The binder covers a mostly helical patch on its target, a STAS/SEC14 domain-containing protein from a Betaproteobacteria bacterium. The patch mixes hydrophobic and charged side chains and takes in a neighboring loop. All structures and binding effects here are computed estimates that experiments would have to confirm.

Target sequence: MQYKIAMESGFLRADLLERETAEETRRFLRAVVFESVRHRCPRVLVHVRSSKTLFTVERYGVLETFKRLASDPAHRIALVGDTVEMGMSHDYVALLARQQGITLRNFQNEPQAIEWVRDRRQPEERRHQSEQTAGAPLERRQNQRRKPPADGSPDPTPA

Starting binder, a 71-residue minibinder: MKKLEKKIRKALKKFKKIVKKSGSKEIRKIYRKFKNQFKKKLKKIGSEKDIENLRDFYKLFKLFVKVLEKQ

Predicted starting complex, target first:
Amino acid sequence: MQYKIAMESGFLRADLLERETAEETRRFLRAVVFESVRHRCPRVLVHVRSSKTLFTVERYGVLETFKRLASDPAHRIALVGDTVEMGMSHDYVALLARQQGITLRNFQNEPQAIEWVRDRRQPEERRHQSEQTAGAPLERRQNQRRKPPADGSPDPTPA
Amino acid sequence: MKKLEKKIRKALKKFKKIVKKSGSKEIRKIYRKFKNQFKKKLKKIGSEKDIENLRDFYKLFKLFVKVLEKQ
């Protein structure tokens, strides 16, 4: 088993490769939650590749782990698999998640998952940094007078 | 093996009744995925690993049926 967890624009990407056991699943999911908390990012995409399809999802603590993210009302968990079987296992997780108030969806492809997990508004993580900057850039767009605009240079302005 | 195939067919009939009662397009899609995958897996059995995979898949399917029956 190998995995990579990286912060992207508006969501945490968790790529899981060659997962075969319950222990590997629990280890991976604990790492995902740790990184989600550390980055203050409740929006997570999990992409599972070349892995054994698991038939007893409760045995692996998947929902208990994802429920920790559900305390944040902005949480979204997107699952993507690379086989029809994995996608069907993810369909079952989504069904159980719905019953527990966990905002979790299964997707056939990454582009749809990314679009949904980021929401149609500005990404939450960019909102923390660039909402101060974007609040500041909205004020900076209002405040373009504070920095010389390109046109504030009198040389390009013909009399 | 023939016992498992019979169990699969029985469970598919039960799921189909649930689909008809619900009227849900989402549940119908899930049913079609299972039906197609079972057909595919039953044709492809050539090893002990294939049989184990089919049993695991059947267990997932039964969990789906159990959850949907509660509704």

On the target, Met88, Tyr92, Leu95 and the loop residue Phe55 offer hydrophobic surface, bordered by Glu85, Asp91 and Arg98. The binder meets them with its second and third helices. Each mutant is built from, and compared with, the parent sequence, meaning the best design up to that point.

Binder Lys33, in helix 2, lies against target Met88 and forms a salt bridge with Asp91. Would the K33L mutant bind better or worse than the parent sequence? It is predicted to bind far worse, and the parent stays. The mutant cannot be placed on the target with confidence, so its contacts are unknown. Leucine could plausibly cover a methionine but cannot pair with an aspartate, which suggests that the positive charge matters.

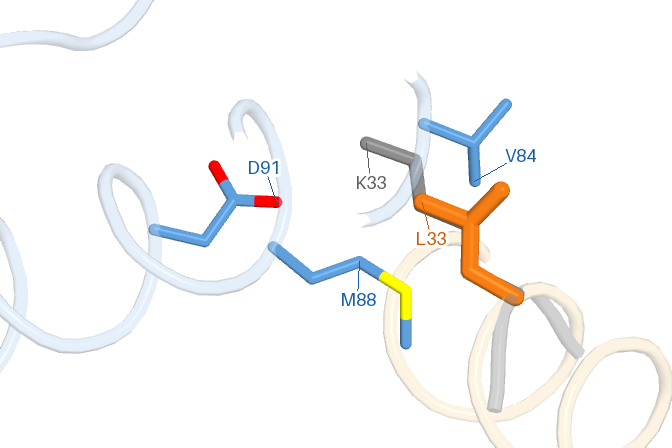
K33L beside target Val84, Met88 and Asp91, with the old side chain in gray, the new one in orange and target residues in blue. These views use one predicted model apiece and draw its polar contacts as dashes; a bond that most other predictions lack is treated as absent in the text.

Binder Phe57, in helix 3, rests against target Glu85 and Met88. What is the verdict on F57T: tighter, looser or the same? Tighter, by prediction, and the mutant becomes the parent sequence. Thr57 only grazes target Phe55, so new contact does not account for the gain. Perhaps the bulky ring crowds the interface or sits poorly beside the charged Glu85.

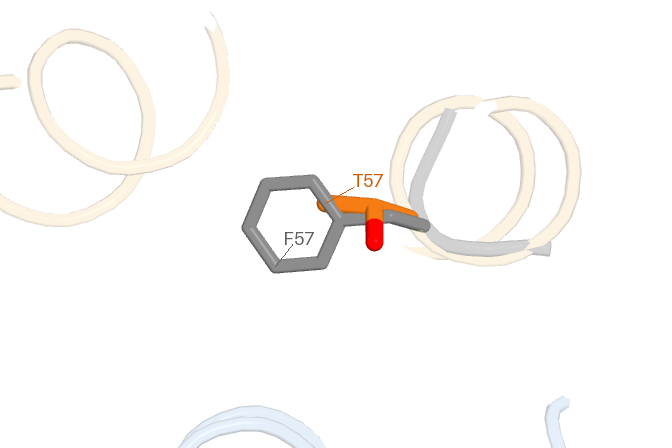
F57T, with the old binder overlaid on the new pose and no target residue near enough to draw.

Further along helix 3, binder Phe64 contacts target Asp91, Tyr92 and Leu95. Does binding go down after F64T? No, predicted binding goes up, and the mutation is carried forward. Thr64 just brushes Tyr92 and Leu95, but the binder shifts position. Its Ile30 now reaches Asp91 and Leu95, and the backbone of its Val67 hydrogen-bonds to target Gln99. Removing the ring probably lets the helices settle into a better fit.

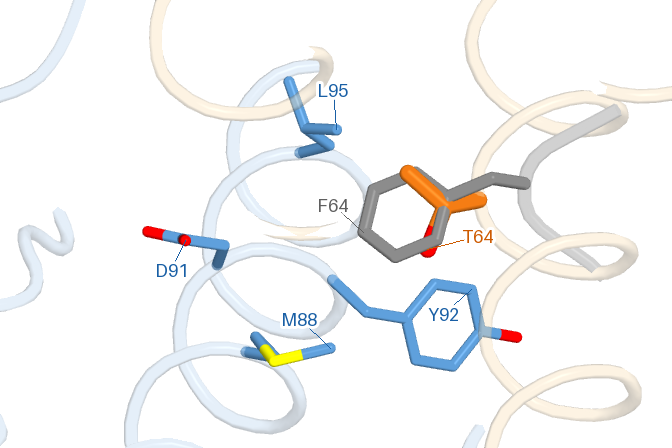
F64T with target Met88, Asp91, Tyr92 and Leu95.

Binder Glu26, in helix 2, makes a salt bridge with target Arg98. Does E26R weaken or strengthen binding? It weakens modelled binding and is dropped. Arg26 puts a positive charge close to Arg98, so an attraction likely turns into a repulsion.

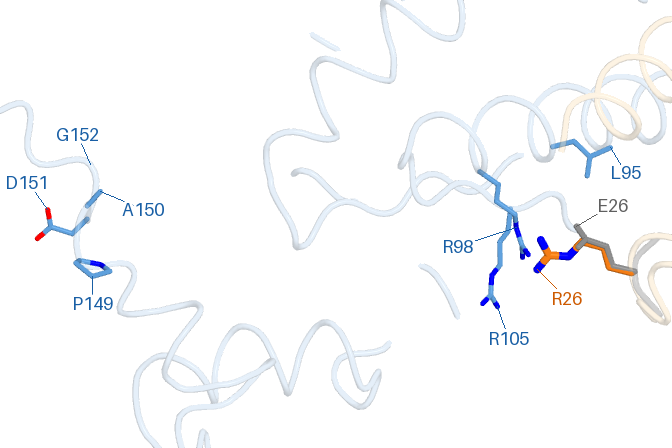
E26R with nearby target residues, including Leu95, Arg98 and Arg105.

Binder Ile51, in helix 3, has no lasting contact with the target. Would you expect I51V to help the binder engage? Predicted engagement is essentially unaffected, and the parent keeps isoleucine. Val51 also stays clear of the target, so trimming a methyl group here presumably changes little at the interface.

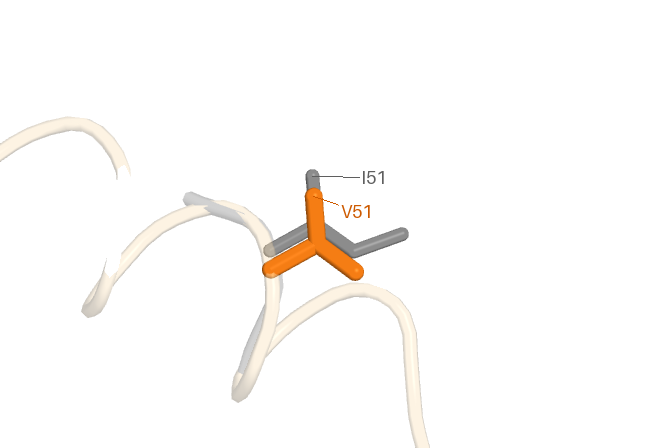
I51V, with no target residue close enough to be shown.

Binder Ile27, in helix 2, makes no steady target contact, while Leu63, in helix 3, lies against target Phe55 and Tyr92. Would I27V+L63K bind better or worse than the parent sequence? Better, in the prediction, and both mutations are kept. Val27 remains off the interface. Lys63 still leans on Tyr92, and adds a salt bridge with target Glu58 and a hydrogen bond to the backbone of Phe55.

Elsewhere, binder Asn53 and Gln71 gain hydrogen bonds to target Glu85 and Arg98, respectively, while binder Ile30 loses touch with Leu95, and Val67 with Tyr92 and Leu96. Lysine seems well suited to this spot, with a hydrocarbon stem for the ring and a charged tip for the polar groups. It is the likelier cause, although neither mutation is tested alone.

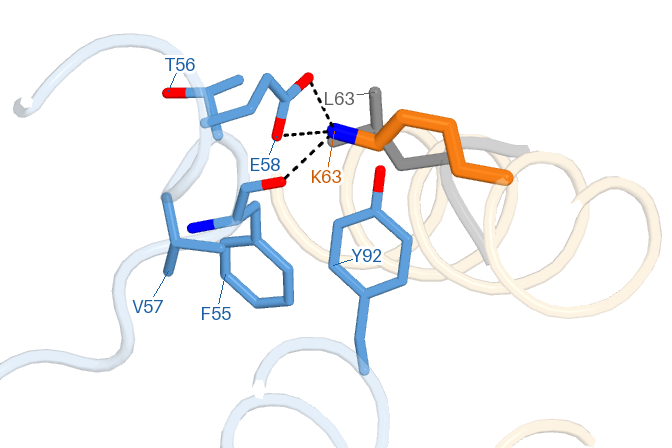
L63K with target Phe55, Thr56, Val57, Glu58 and Tyr92.

Binder Met1, at the chain's tip, has no regular target contact, and Leu68, in helix 3, touches target Leu95. Is binding tighter, looser or the same with M1S+L68I? It is computed to be tighter, and this mutant becomes the parent sequence. Ser1 stays off the target, and Ile68 meets the same Leu95. The contacts do not explain the gain, and neither mutation can be credited separately.

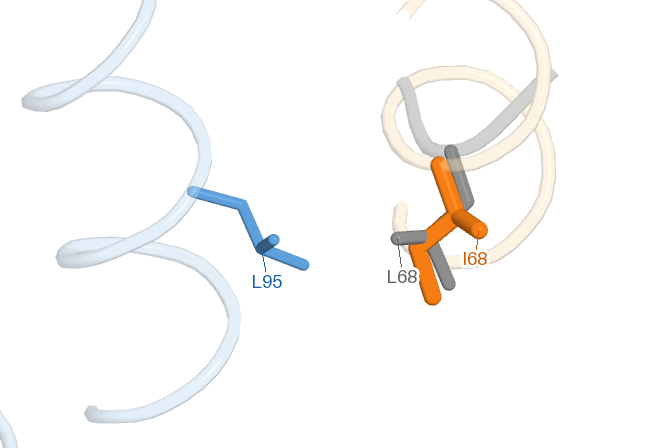
L68I next to target Leu95.

Binder Ile30, in helix 2, sits against target Asp91. Does binding fall after I30L? Yes, predicted binding falls, so isoleucine stays. Leu30 touches Asp91 too, leaving no obvious explanation in the contacts. Isoleucine branches nearer the backbone, and that shape may simply fit better.

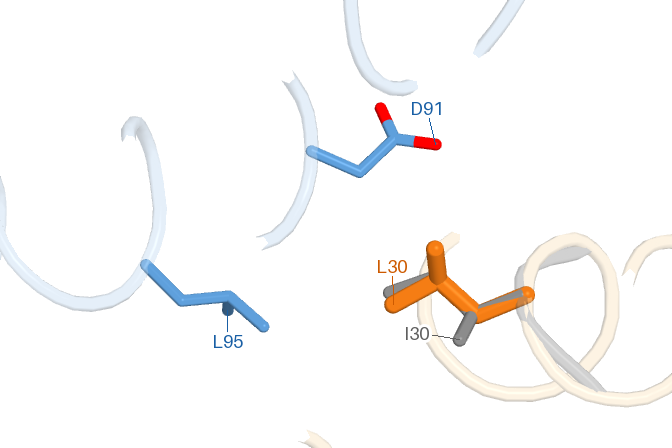
I30L near target Asp91 and Leu95, with the old binder superimposed on the new pose.

Binder Asn53, in helix 3, hydrogen-bonds to target Glu85, and the terminal Gln71 hydrogen-bonds to Arg98 and the backbone of Leu95. Does N53D+Q71W weaken or strengthen binding? The prediction is weaker binding, and neither mutation is kept. Asp53 brings a negative charge near Glu85, while Trp71 lies against Leu95 and Arg98 without the former hydrogen bonds. Either change could be responsible, or both.

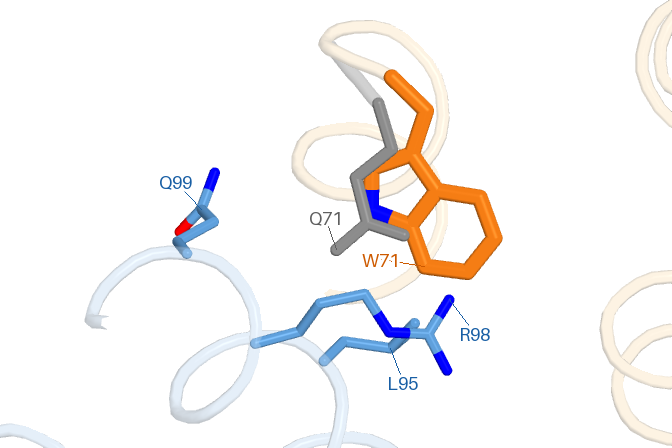
Q71W with target Leu95, Arg98 and Gln99.

In the current parent, binder Val67 in helix 3 contacts target Tyr92, Leu95 and Gln99. Should V67L help engagement? It makes no clear predicted difference, so valine remains. Leu67 keeps Tyr92 and Leu95 and exchanges Gln99 for Leu96. There seems to be room for a larger side chain, but little reward for it.

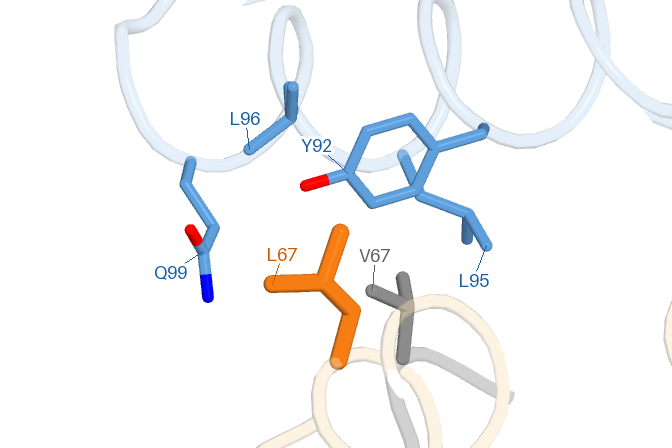
V67L among target Tyr92, Leu95, Leu96 and Gln99.

Binder Lys16, in helix 1, has no persistent target contact, and Val67 again starts against target Tyr92, Leu95 and Gln99. Would K16R+V67A bind better or worse than the parent sequence? Neither: modelled binding is about the same, and the parent stands. Arg16 stays away from the target, and even the small Ala67 reaches Tyr92 and Leu95. Unless the two mutations offset each other, size matters little at position 67.

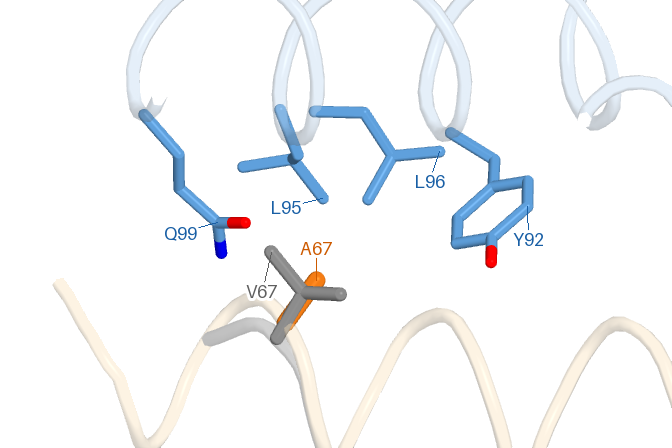
V67A facing target Tyr92, Leu95, Leu96 and Gln99.

Binder Leu60, in helix 3, nestles among target Phe55, Met88 and Tyr92. What is the call on L60M: tighter, looser or the same? Looser, according to the prediction, and the mutation is set aside. Met60 keeps Phe55 and Tyr92 but touches Ser89 instead of Met88. The flexible, unbranched chain probably fills this hydrophobic space less snugly than leucine.

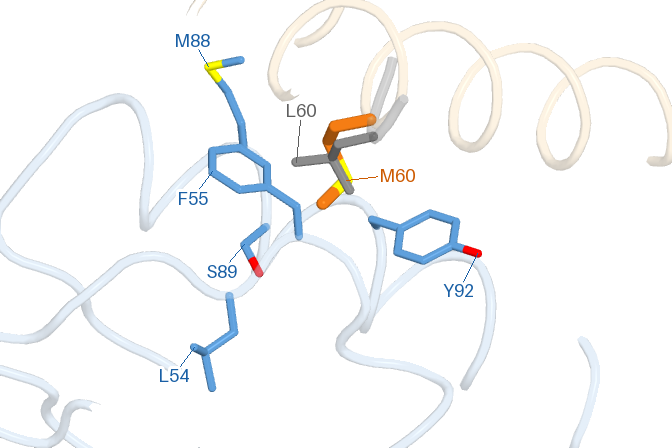
L60M with target Leu54, Phe55, Met88, Ser89 and Tyr92.

The parent thus still has Leu60 against target Phe55, Met88 and Tyr92. Does binding go down after L60T? Yes, it is predicted to drop sharply, and leucine is retained. Thr60 reaches only Phe55, and binder Lys63 loses its hydrogen bond to that residue's backbone. Threonine is likely too short and polar to span the hydrophobic cluster. Together with L60M, this suggests a need for both bulk and a matching shape.

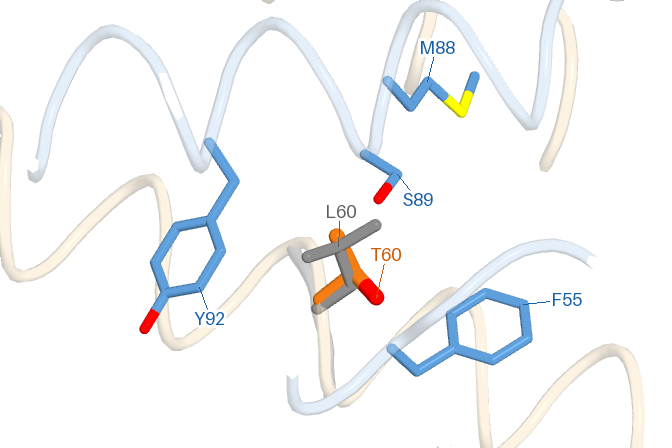
L60T with target Phe55, Met88, Ser89 and Tyr92.

Back at binder position 67, valine touches target Tyr92, Leu95 and Gln99. Does V67T weaken or strengthen binding? Neither, as computed binding holds roughly steady, and the parent is unchanged. Thr67 contacts only Leu95. With leucine, alanine and threonine all tolerated, these contacts appear to contribute little.

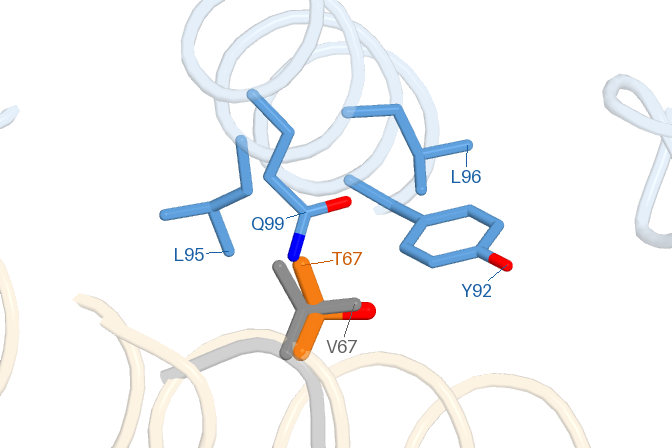
V67T alongside target Tyr92, Leu95, Leu96 and Gln99.

Binder Glu26 pairs with target Arg98, and Thr64 lightly touches Tyr92 and Leu95. Would you expect E26D+T64Y to help the binder engage? No, it is predicted to hinder engagement greatly, and both mutations are discarded. No reliable bound arrangement emerges. Aspartate keeps the charge but may fall short of Arg98, while tyrosine restores a ring where removing one helped. Their effects cannot be separated.

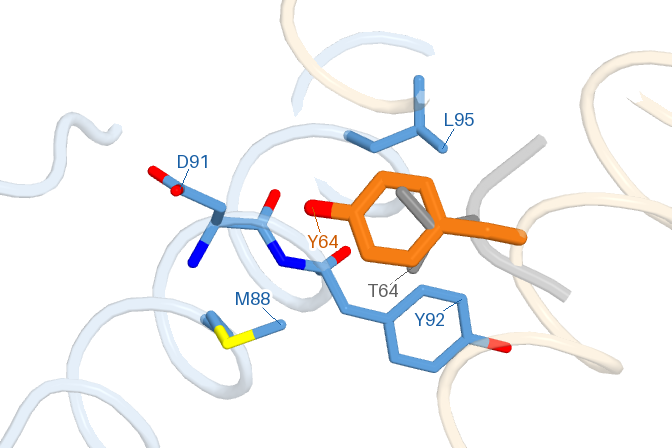
T64Y with target Met88, Asp91, Tyr92 and Leu95.

Binder Thr57 now skims target Phe55, Glu85 and Met88, and Thr64 skims Tyr92 and Leu95. Would T57L+T64N bind better or worse than the parent sequence? Far worse, by prediction, so both threonines stay. Leu57 makes fuller contact with Phe55 and Glu85, as does Asn64 with Tyr92 and Leu95. Binder Lys41 also presses against Glu85, but Ile30 loses Asp91. Extra bulk at either position may disturb how the binder sits, though the pair does not reveal which.

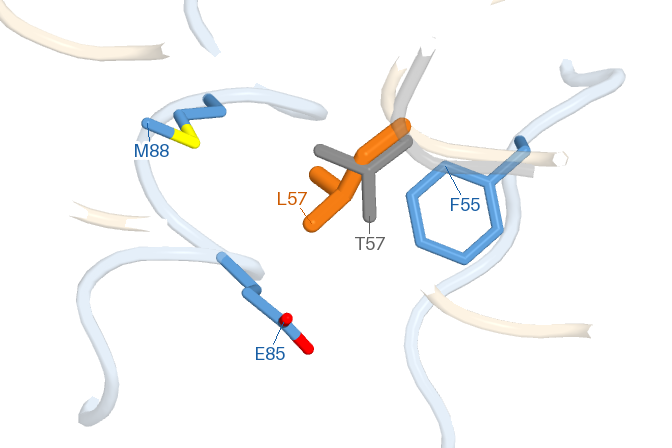
T57L with target Phe55, Glu85 and Met88.

The best design overall carries M1S+I27V+F57T+L63K+F64T+L68I. It is predicted to bind far better than the starting binder, and its interface is modelled with confidence.

Final sequence: SKKLEKKIRKALKKFKKIVKKSGSKEVRKIYRKFKNQFKKKLKKIGSEKDIENLRDTYKLFKKTVKVIEKQ

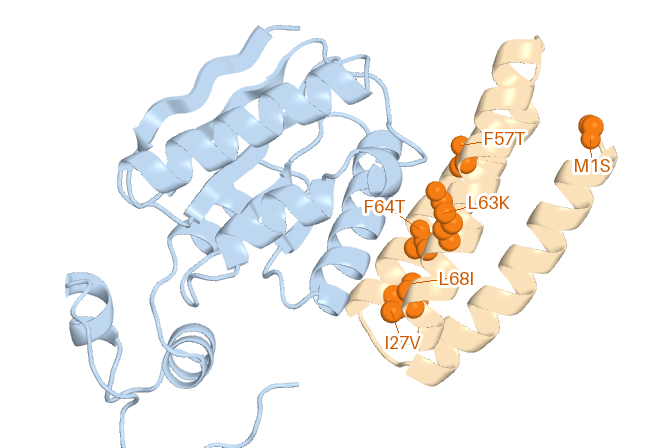
The whole final complex, with the target in pale blue, the binder in pale orange and side chains that differ from the start as orange spheres.

For this target, the predictions favor a well-fitted hydrophobic center surrounded by complementary polar groups. At the center, binder Leu60 spans target Phe55, Met88 and Tyr92, and is preferred to methionine and especially threonine. Isoleucine is favored over leucine at binder position 30, against Asp91. Binder Phe34, Gln37 and Asp56 add contact with Met88, Val84 and Phe55 but are untested, while Ile68 covers Leu95.

Around this center, the predictions favor binder Lys33 opposite target Asp91, Glu26 opposite Arg98 and, less certainly, Lys63 opposite Glu58. Binder Lys41 and Asn53 serve target Glu85, and Gln71 hydrogen-bonds to Arg98 and the Leu95 backbone. Small threonines suit binder positions 57 and 64, whereas position 67 accepts varied side chains. The changes to avoid are removing the charge at 33, placing like charges near target Arg98 or probably Glu85, shrinking Leu60, and adding bulk at 57 or 64, where more contact does not mean better predicted binding.